# Substitutions in a minibinder against a CRM domain-containing protein

## The starting design

The starting design was a 91-residue minibinder that laid its first and third helices against a CRM domain-containing protein from an Opitutae bacterium. All structures and outcomes described here were computed, and none was tested by experiment.

Target sequence, possibly one domain of the protein: MSYTLTGKDRGRLKSLAKTRPVDLKVGKKGITDNLLSEIRRLIENEPLLKLRLSPDKSLRLEQISELEGKLPVSLIAMVGKTASFLKLDP

Starting binder sequence: SKAKLMALAKSLRKLIRKIVIKFYKKQKAKGGVDPKKAKKLKKKLLKKVDKRIKKFKKKNPKVSDKILKNVRGLMTFYIDIDLDAILSNDD

Here is the predicted structure of the unmutated complex.
């Protein structure tokens, strides 16, 4: 988590998330261990992650909460059914 | 200390997320999210954030006010993201 993140940084990150292609889609089985392993691999050297989540908004919000709890990431943008996350450095 | 600041930010993020999701579920059960109530929730969340930052400063008086202002700005950012998400119309 970058606690030094400024308003300018937040705006820039939202803009970058807008143009980034979706990295992975969360399927019918939801947040599986296999999906988490794939995400961990993707964020090893990449600071941004964009996921297509459930079309059901209630489930989508729960999926975001689960992802933030199980992975070192934080939500920085939502556009429709996609959510973009920033990798948190330890 | 850097570790304590990261723990503060992480705990504040969890608090915001939990409260917003709970609010969304209650509003959805009533037919949808009322923007006026969401605006009131934002004010309430910021008060909770300010209270915890004030308590953190008392325990860590050497931490600069500039850093804590940035933490507050980051929490405002998270509150806005979460509230925009629940207010959006994406069936």
């Amino acid at each position: 988590m970058s606690y030094t993140l400024t308003g300018k940084d937040r705006g820039r990150l939202k803009s970058l998330a807008k143009t980034r292609p979706v990295d992975l889609k969360v399927g019918k089985k939801g947040i599986t261990d296999n999906l988490l392993s794939e995400i961990r691999r993707l964020i090893e050297n990449e600071p941004l992650l964009k996921l297509r989540l459930s079309p059901d908004k209630s489930l989508r919000l729960e999926q975001i909460s689960e992802l933030e709890g199980k992975l070192p990431v934080s939500l920085i943008a939502m556009v429709g059914k996609t959510a973009s996350f920033l990798k948190l450095d330890p | 200390s850097k570790a304590k600041l990261m723990a503060l930010a992480k705990s504040l993020r969890k608090l915001i997320r939990k409260i917003v999701i709970k609010f969304y579920k209650k509003q959805k059960a009533k037919g949808g999210v009322d923007p006026k109530k969401a605006k009131k929730l934002k004010k309430k969340l910021l008060k909770k954030v300010d209270k915890r930052i004030k308590k953190f400063k008392k325990k860590n008086p050497k931490v600069s006010d500039k850093i804590l202002k940035n933490v507050r700005g980051l929490m405002t950012f998270y509150i806005d993201i979460d509230l925009d998400a629940i207010l959006s119309n994406d069936d």

On the binder's first helix, Leu5 and Met6 rested against target Tyr3. Binder Arg17, Ile21 and Tyr24 followed the target helix spanning Lys57 to Ser65, flanked by salt bridges from binder Arg13 to target Glu68 and from binder Lys25 to target Glu62.

On the third helix, Phe77 lay against target Arg10 and Ile76, while binder Ile81 and Ala85 covered the target strand at Leu75, Ile76 and Met78. In the binder's tail, Ser88 hydrogen-bonded to target Lys57, and Asp90 paired with target Lys57 and Arg60.

## p.Lys25Asn

Introduced into the binder, p.Lys25Asn compromised the predicted affinity. The first-helix lysine had formed a salt bridge with target Glu62, whereas the shorter, neutral asparagine hydrogen-bonded to target Ser58. The new bond apparently did not repay the loss of the charge pair.

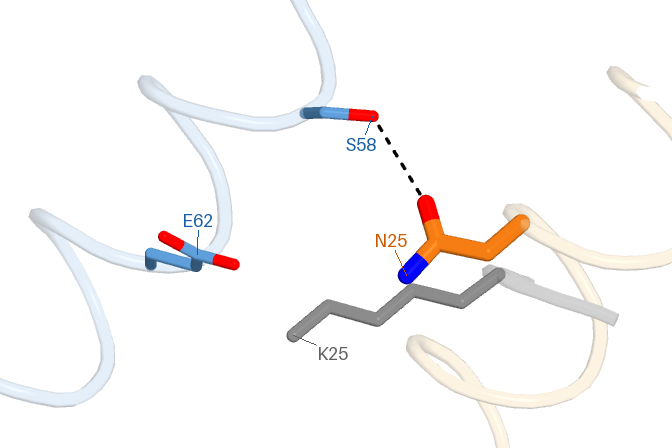
Binder p.Lys25Asn is shown with the old side chain in gray, the new one in orange, and target Ser58 and Glu62 in blue. Throughout, dashed lines are the polar contacts of just the one model drawn; the discussion ignores those that don't recur across predictions.

## p.Lys28Gln, p.Ile67Ala and p.Asp90Ala

The verdict on p.Lys28Gln, p.Ile67Ala and p.Asp90Ala together was reduced predicted binding. Binder Lys28 and Ile67 had only grazed the target, and their replacements made no lasting contact. Ala90 gave up the tail's salt bridges to target Lys57 and Arg60, and binder Ile86 lost its backbone hydrogen bond to that lysine. The tail was the likeliest cause, although this variant could not separate the substitutions.

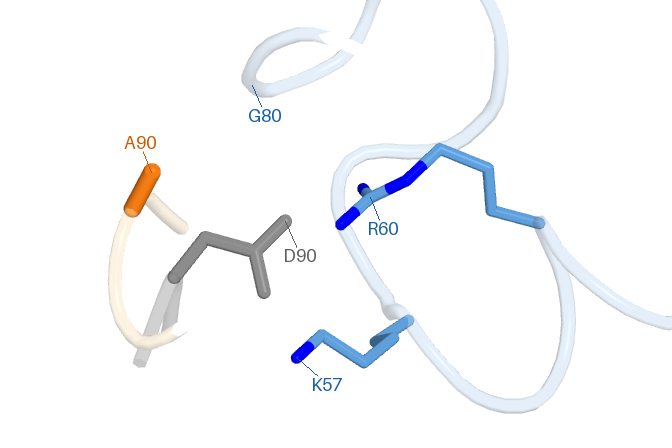
Binder p.Asp90Ala is shown with target Lys57, Arg60 and Gly80.

## p.Asp90Asn

Incorporating p.Asp90Asn was predicted to reduce affinity. The salt bridges to target Lys57 and Arg60 gave way to faint contact with target Arg60 and Gly80. Asparagine is nearly the same size as aspartate but neutral, so the comparison suggested that this basic patch favored the negative charge itself.

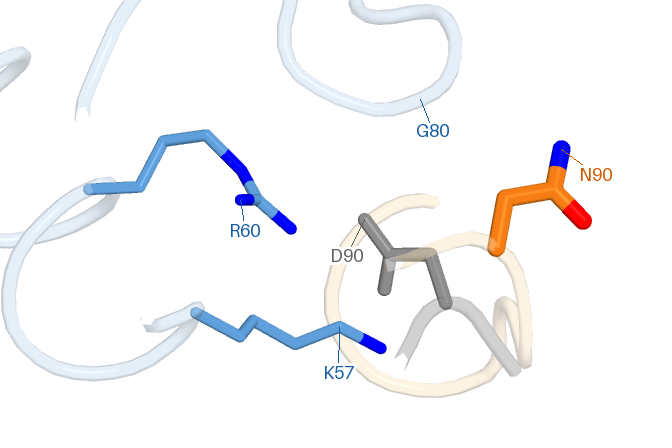
Binder p.Asp90Asn is shown with target Lys57, Arg60 and Gly80.

## p.Gly73Leu

With p.Gly73Leu in the third helix, the modelled affinity was compromised. Glycine and leucine alike only brushed target Arg10, so the added bulk found no substantial new contact. The contacts did not explain the decline.

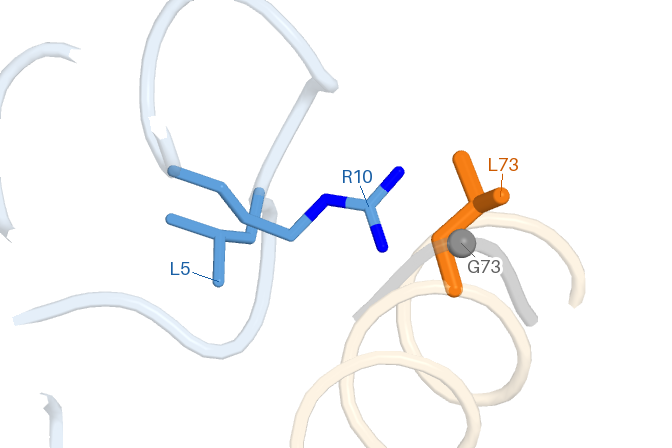
Binder p.Gly73Leu is shown with target Leu5 and Arg10.

## p.Asn70Tyr

The computed verdict on p.Asn70Tyr was reduced binding. The third-helix asparagine had lightly touched target Tyr3, Thr4 and Leu5, but tyrosine found no stable partner. Binder Phe77 gained contact with target Leu5, while binder Leu5 and Met6 lost theirs with target Tyr3. The larger ring may have disturbed the seating of the target's N-terminal segment.

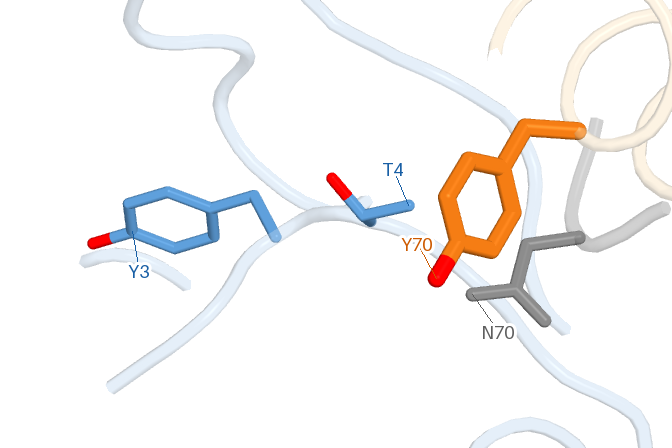
Binder p.Asn70Tyr is shown with target Tyr3 and Thr4.

## p.Tyr24Glu, p.Tyr78Leu and p.Ile86Phe

Incorporating p.Tyr24Glu, p.Tyr78Leu and p.Ile86Phe left the predicted affinity about the same. In the first helix, Glu24 lost the tyrosine's contacts with target Lys57, Ser58 and Leu61. In the third, Leu78 stayed marginal, and Phe86 met target Leu61 in place of a backbone hydrogen bond to target Lys57. Gains and losses may have cancelled, and the substitutions were not kept.

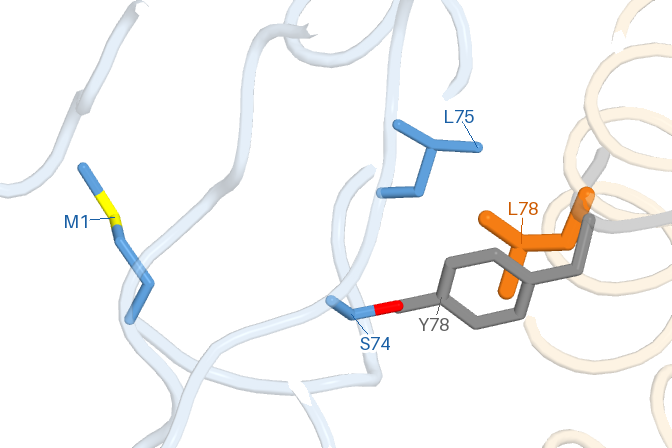
Binder p.Tyr78Leu is shown with target Met1, Ser74 and Leu75.

## p.Gly73Ala, p.Phe77Ser and p.Asp90Thr

Introduced together, p.Gly73Ala, p.Phe77Ser and p.Asp90Thr gave a lower predicted affinity. Binder Ala73 made no persistent contact, and Ser77 merely skimmed target Arg10, where phenylalanine had covered both it and Ile76. Binder Thr90 lacked the tail's salt bridges. Losing either the ring or the charge could have accounted for the result.

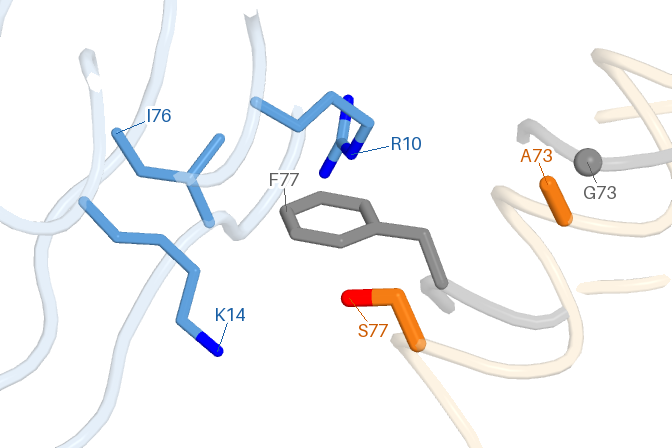
Binder p.Phe77Ser and p.Gly73Ala are shown with target Arg10, Lys14 and Ile76.

## p.Phe77Arg

The verdict on p.Phe77Arg was weaker modelled binding. The ring that had lain against target Arg10 and Ile76 was replaced by a positive charge close to that same arginine. Repulsion probably compounded the loss of nonpolar contact.

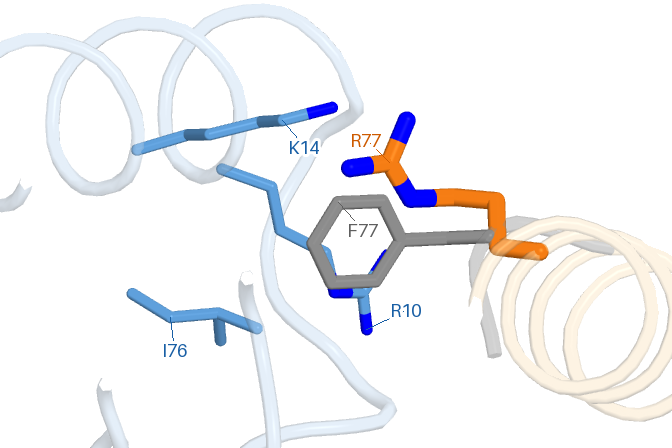
Binder p.Phe77Arg is shown with target Arg10, Lys14 and Ile76.

## p.Lys28Gln

Incorporating p.Lys28Gln alone did not appreciably alter the predicted affinity. Lysine had made glancing contact with target Asp56 and Ser58, and glutamine held neither. This suggested that the earlier decline with p.Ile67Ala and p.Asp90Ala owed little to position 28. The starting design remained the best design so far.

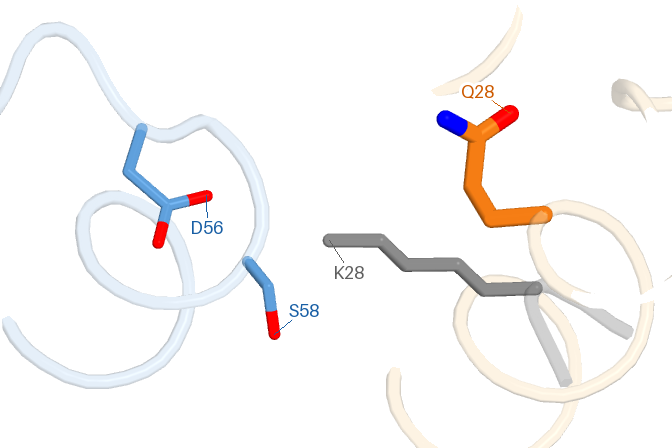
Binder p.Lys28Gln is shown with target Asp56 and Ser58.

## p.Phe77Trp

Introduced into the binder, p.Phe77Trp improved the predicted affinity. Tryptophan kept the contacts with target Arg10 and Ile76 and also reached target Lys14. A broad aromatic face can lie along arginine and lysine side chains without repelling them, which plausibly explained the gain.

Elsewhere, binder Arg13 gained hydrogen bonds to target Ser74 and the Leu75 backbone, while binder Arg17 left target Ile64 and Ser65. This variant became the best design so far.

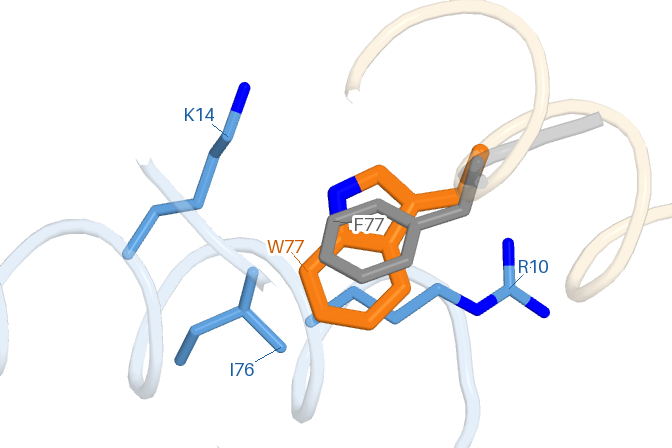
Binder p.Phe77Trp is shown with target Arg10, Lys14 and Ile76.

## p.Trp77Gln

The verdict on p.Trp77Gln was reduced predicted binding. Glutamine hydrogen-bonded to target Arg10 but surrendered the ring's broad contact with target Arg10, Lys14 and Ile76. Taken with the serine and arginine variants, this implied that the site preferred an aromatic surface to a polar partner. Trp77 was retained.

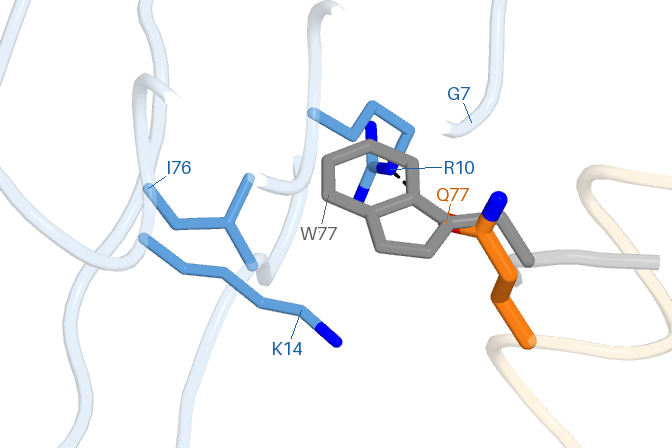
Binder p.Trp77Gln is shown with target Gly7, Arg10, Lys14 and Ile76.

## p.Asp90Leu

Incorporating p.Asp90Leu was predicted to reduce affinity sharply. In the best design so far, the aspartate paired with target Arg60, whereas leucine only grazed target Gly80. The loss of charge fitted the other variants at this position, and leaving a hydrophobic side chain with little to cover may have added to the cost.

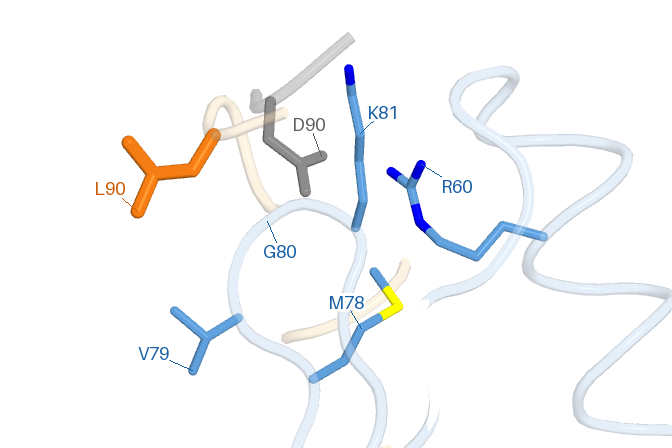
Binder p.Asp90Leu is shown with target Arg60, Met78, Val79, Gly80 and Lys81.

## p.Lys2Arg, p.Arg17Leu and p.Trp77Phe

Introduced together, p.Lys2Arg, p.Arg17Leu and p.Trp77Phe improved the computed affinity. Binder residue 2 moved from target Tyr3 to Met1 and hydrogen-bonded to the backbone of target Pro90. Binder Leu17 exchanged a salt bridge with target Glu68 for close contact with Ile64 and Ser65, and binder Ile21 settled against target Leu61 and Glu62. The restored Phe77 kept target Arg10 and Ile76 but lost Lys14.

Because tryptophan had outperformed phenylalanine in isolation, the gain probably arose in the first helix, perhaps from a better nonpolar fit, although no substitution could be credited alone. All three were carried forward.

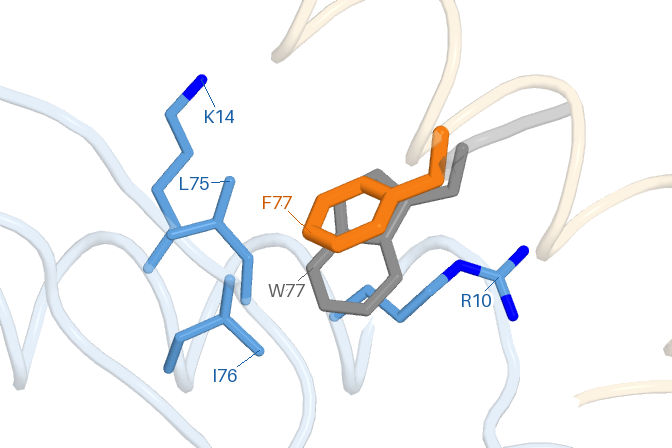
Binder p.Trp77Phe is shown with target Arg10, Lys14, Leu75 and Ile76.

## p.Ser88Pro

The modelled verdict on p.Ser88Pro was reduced binding. Serine's backbone hydrogen bond to target Lys57 disappeared. Although binder Leu87 gained such a bond, Ala85 lost its own, and Asp90 parted from target Arg60. Proline restricts the backbone and probably forced the tail into a less suitable shape.

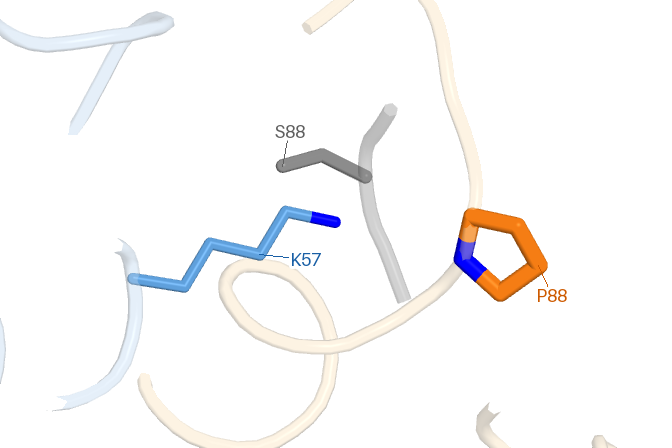
Binder p.Ser88Pro is shown with target Lys57, with the old binder laid onto the new pose.

## p.Ser88Glu

Incorporating p.Ser88Glu left the expected affinity essentially unaltered. Glutamate preserved the backbone hydrogen bond to target Lys57 and added no salt bridge. Set beside the proline variant, this suggested that backbone geometry mattered more here than the side chain. Ser88 was retained.

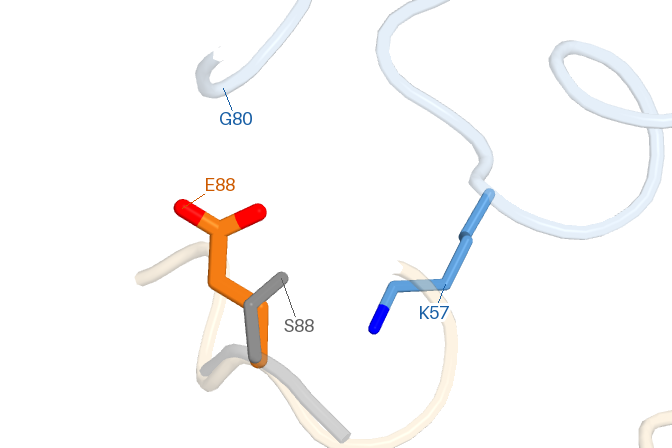
Binder p.Ser88Glu is shown with target Lys57 and Gly80.

## p.Arg13Ile

With p.Arg13Ile in the first helix, the predicted affinity was roughly conserved. Isoleucine lost the salt bridge to target Glu68 but still lay against that residue and also reached target Leu88. Binder Tyr78 gained a hydrogen bond to Glu68, which may have compensated. The substitution was not carried forward.

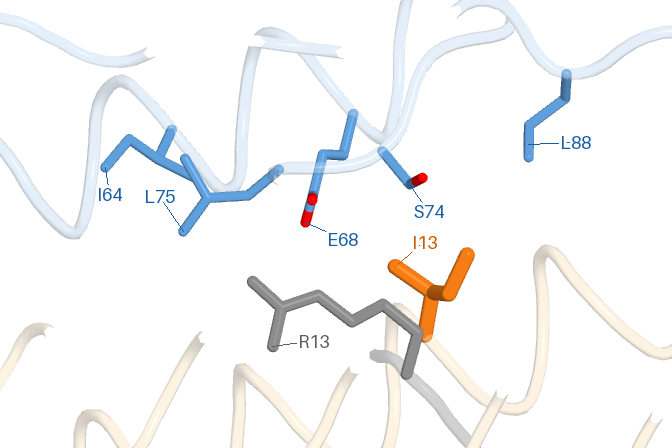
Binder p.Arg13Ile is shown with target Ile64, Glu68, Ser74, Leu75 and Leu88.

## p.Asp82Leu

The verdict on p.Asp82Leu was improved predicted binding. The third-helix aspartate had lightly touched target Leu75, and leucine made similarly light contact with target Leu61, Leu75 and Met78. Nearby, binder Tyr78 moved its hydrogen bond from target Ser74 to Glu68.

Leucine's faint contacts hardly explained the gain alone. Shielding a carboxylate from water is costly, so removing one from beside a hydrophobic patch may have mattered more. The substitution was kept.

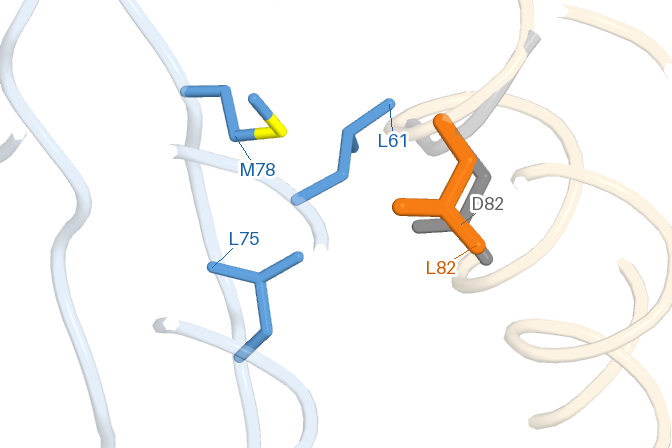
Binder p.Asp82Leu is shown with target Leu61, Leu75 and Met78.

## The final design

The best design overall differed from the start by p.Lys2Arg, p.Arg17Leu and p.Asp82Leu. Its predicted binding was far better than that of the starting design, and its interface was modelled with confidence. In this complex, binder Arg2 lay against target Tyr3.

Final binder sequence: SRAKLMALAKSLRKLILKIVIKFYKKQKAKGGVDPKKAKKLKKKLLKKVDKRIKKFKKKNPKVSDKILKNVRGLMTFYIDILLDAILSNDD

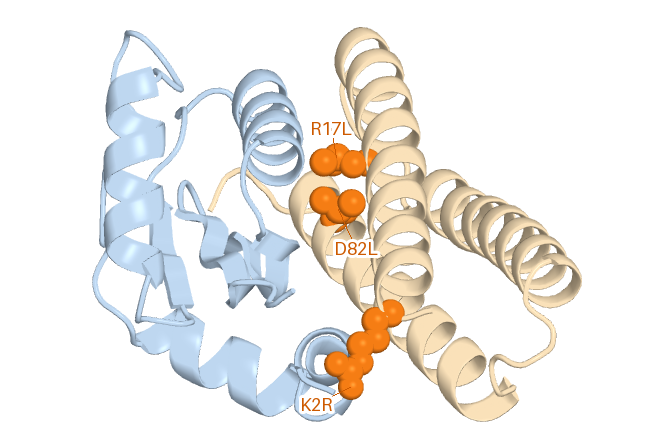
The final complex is shown with the target in pale blue, the binder in pale orange, and the side chains that differ from the start as orange spheres.

## What the target wants from a binder

The predictions favored a largely nonpolar center, with binder Leu17, Ile21 and Tyr24 along the target helix and binder Tyr78, Ile81 and Ala85 over the strand. Beside it, leucine was preferred to aspartate at binder position 82. Position 77 called for an aromatic ring against target Arg10 and Ile76: tryptophan did better in the direct comparison, although the best design carried phenylalanine.

At the edges, the predictions favored complementary charges, with binder Lys25 facing target Glu62 and, most consistently, binder Asp90 facing target Lys57 and Arg60. Binder positions 13, 28 and 88 tolerated isoleucine, glutamine and glutamate, respectively. The binder changes to avoid were a neutral residue at 90, asparagine at 25, a polar or positive replacement for the ring at 77, proline at 88, and the added bulk of tyrosine at 70 or leucine at 73.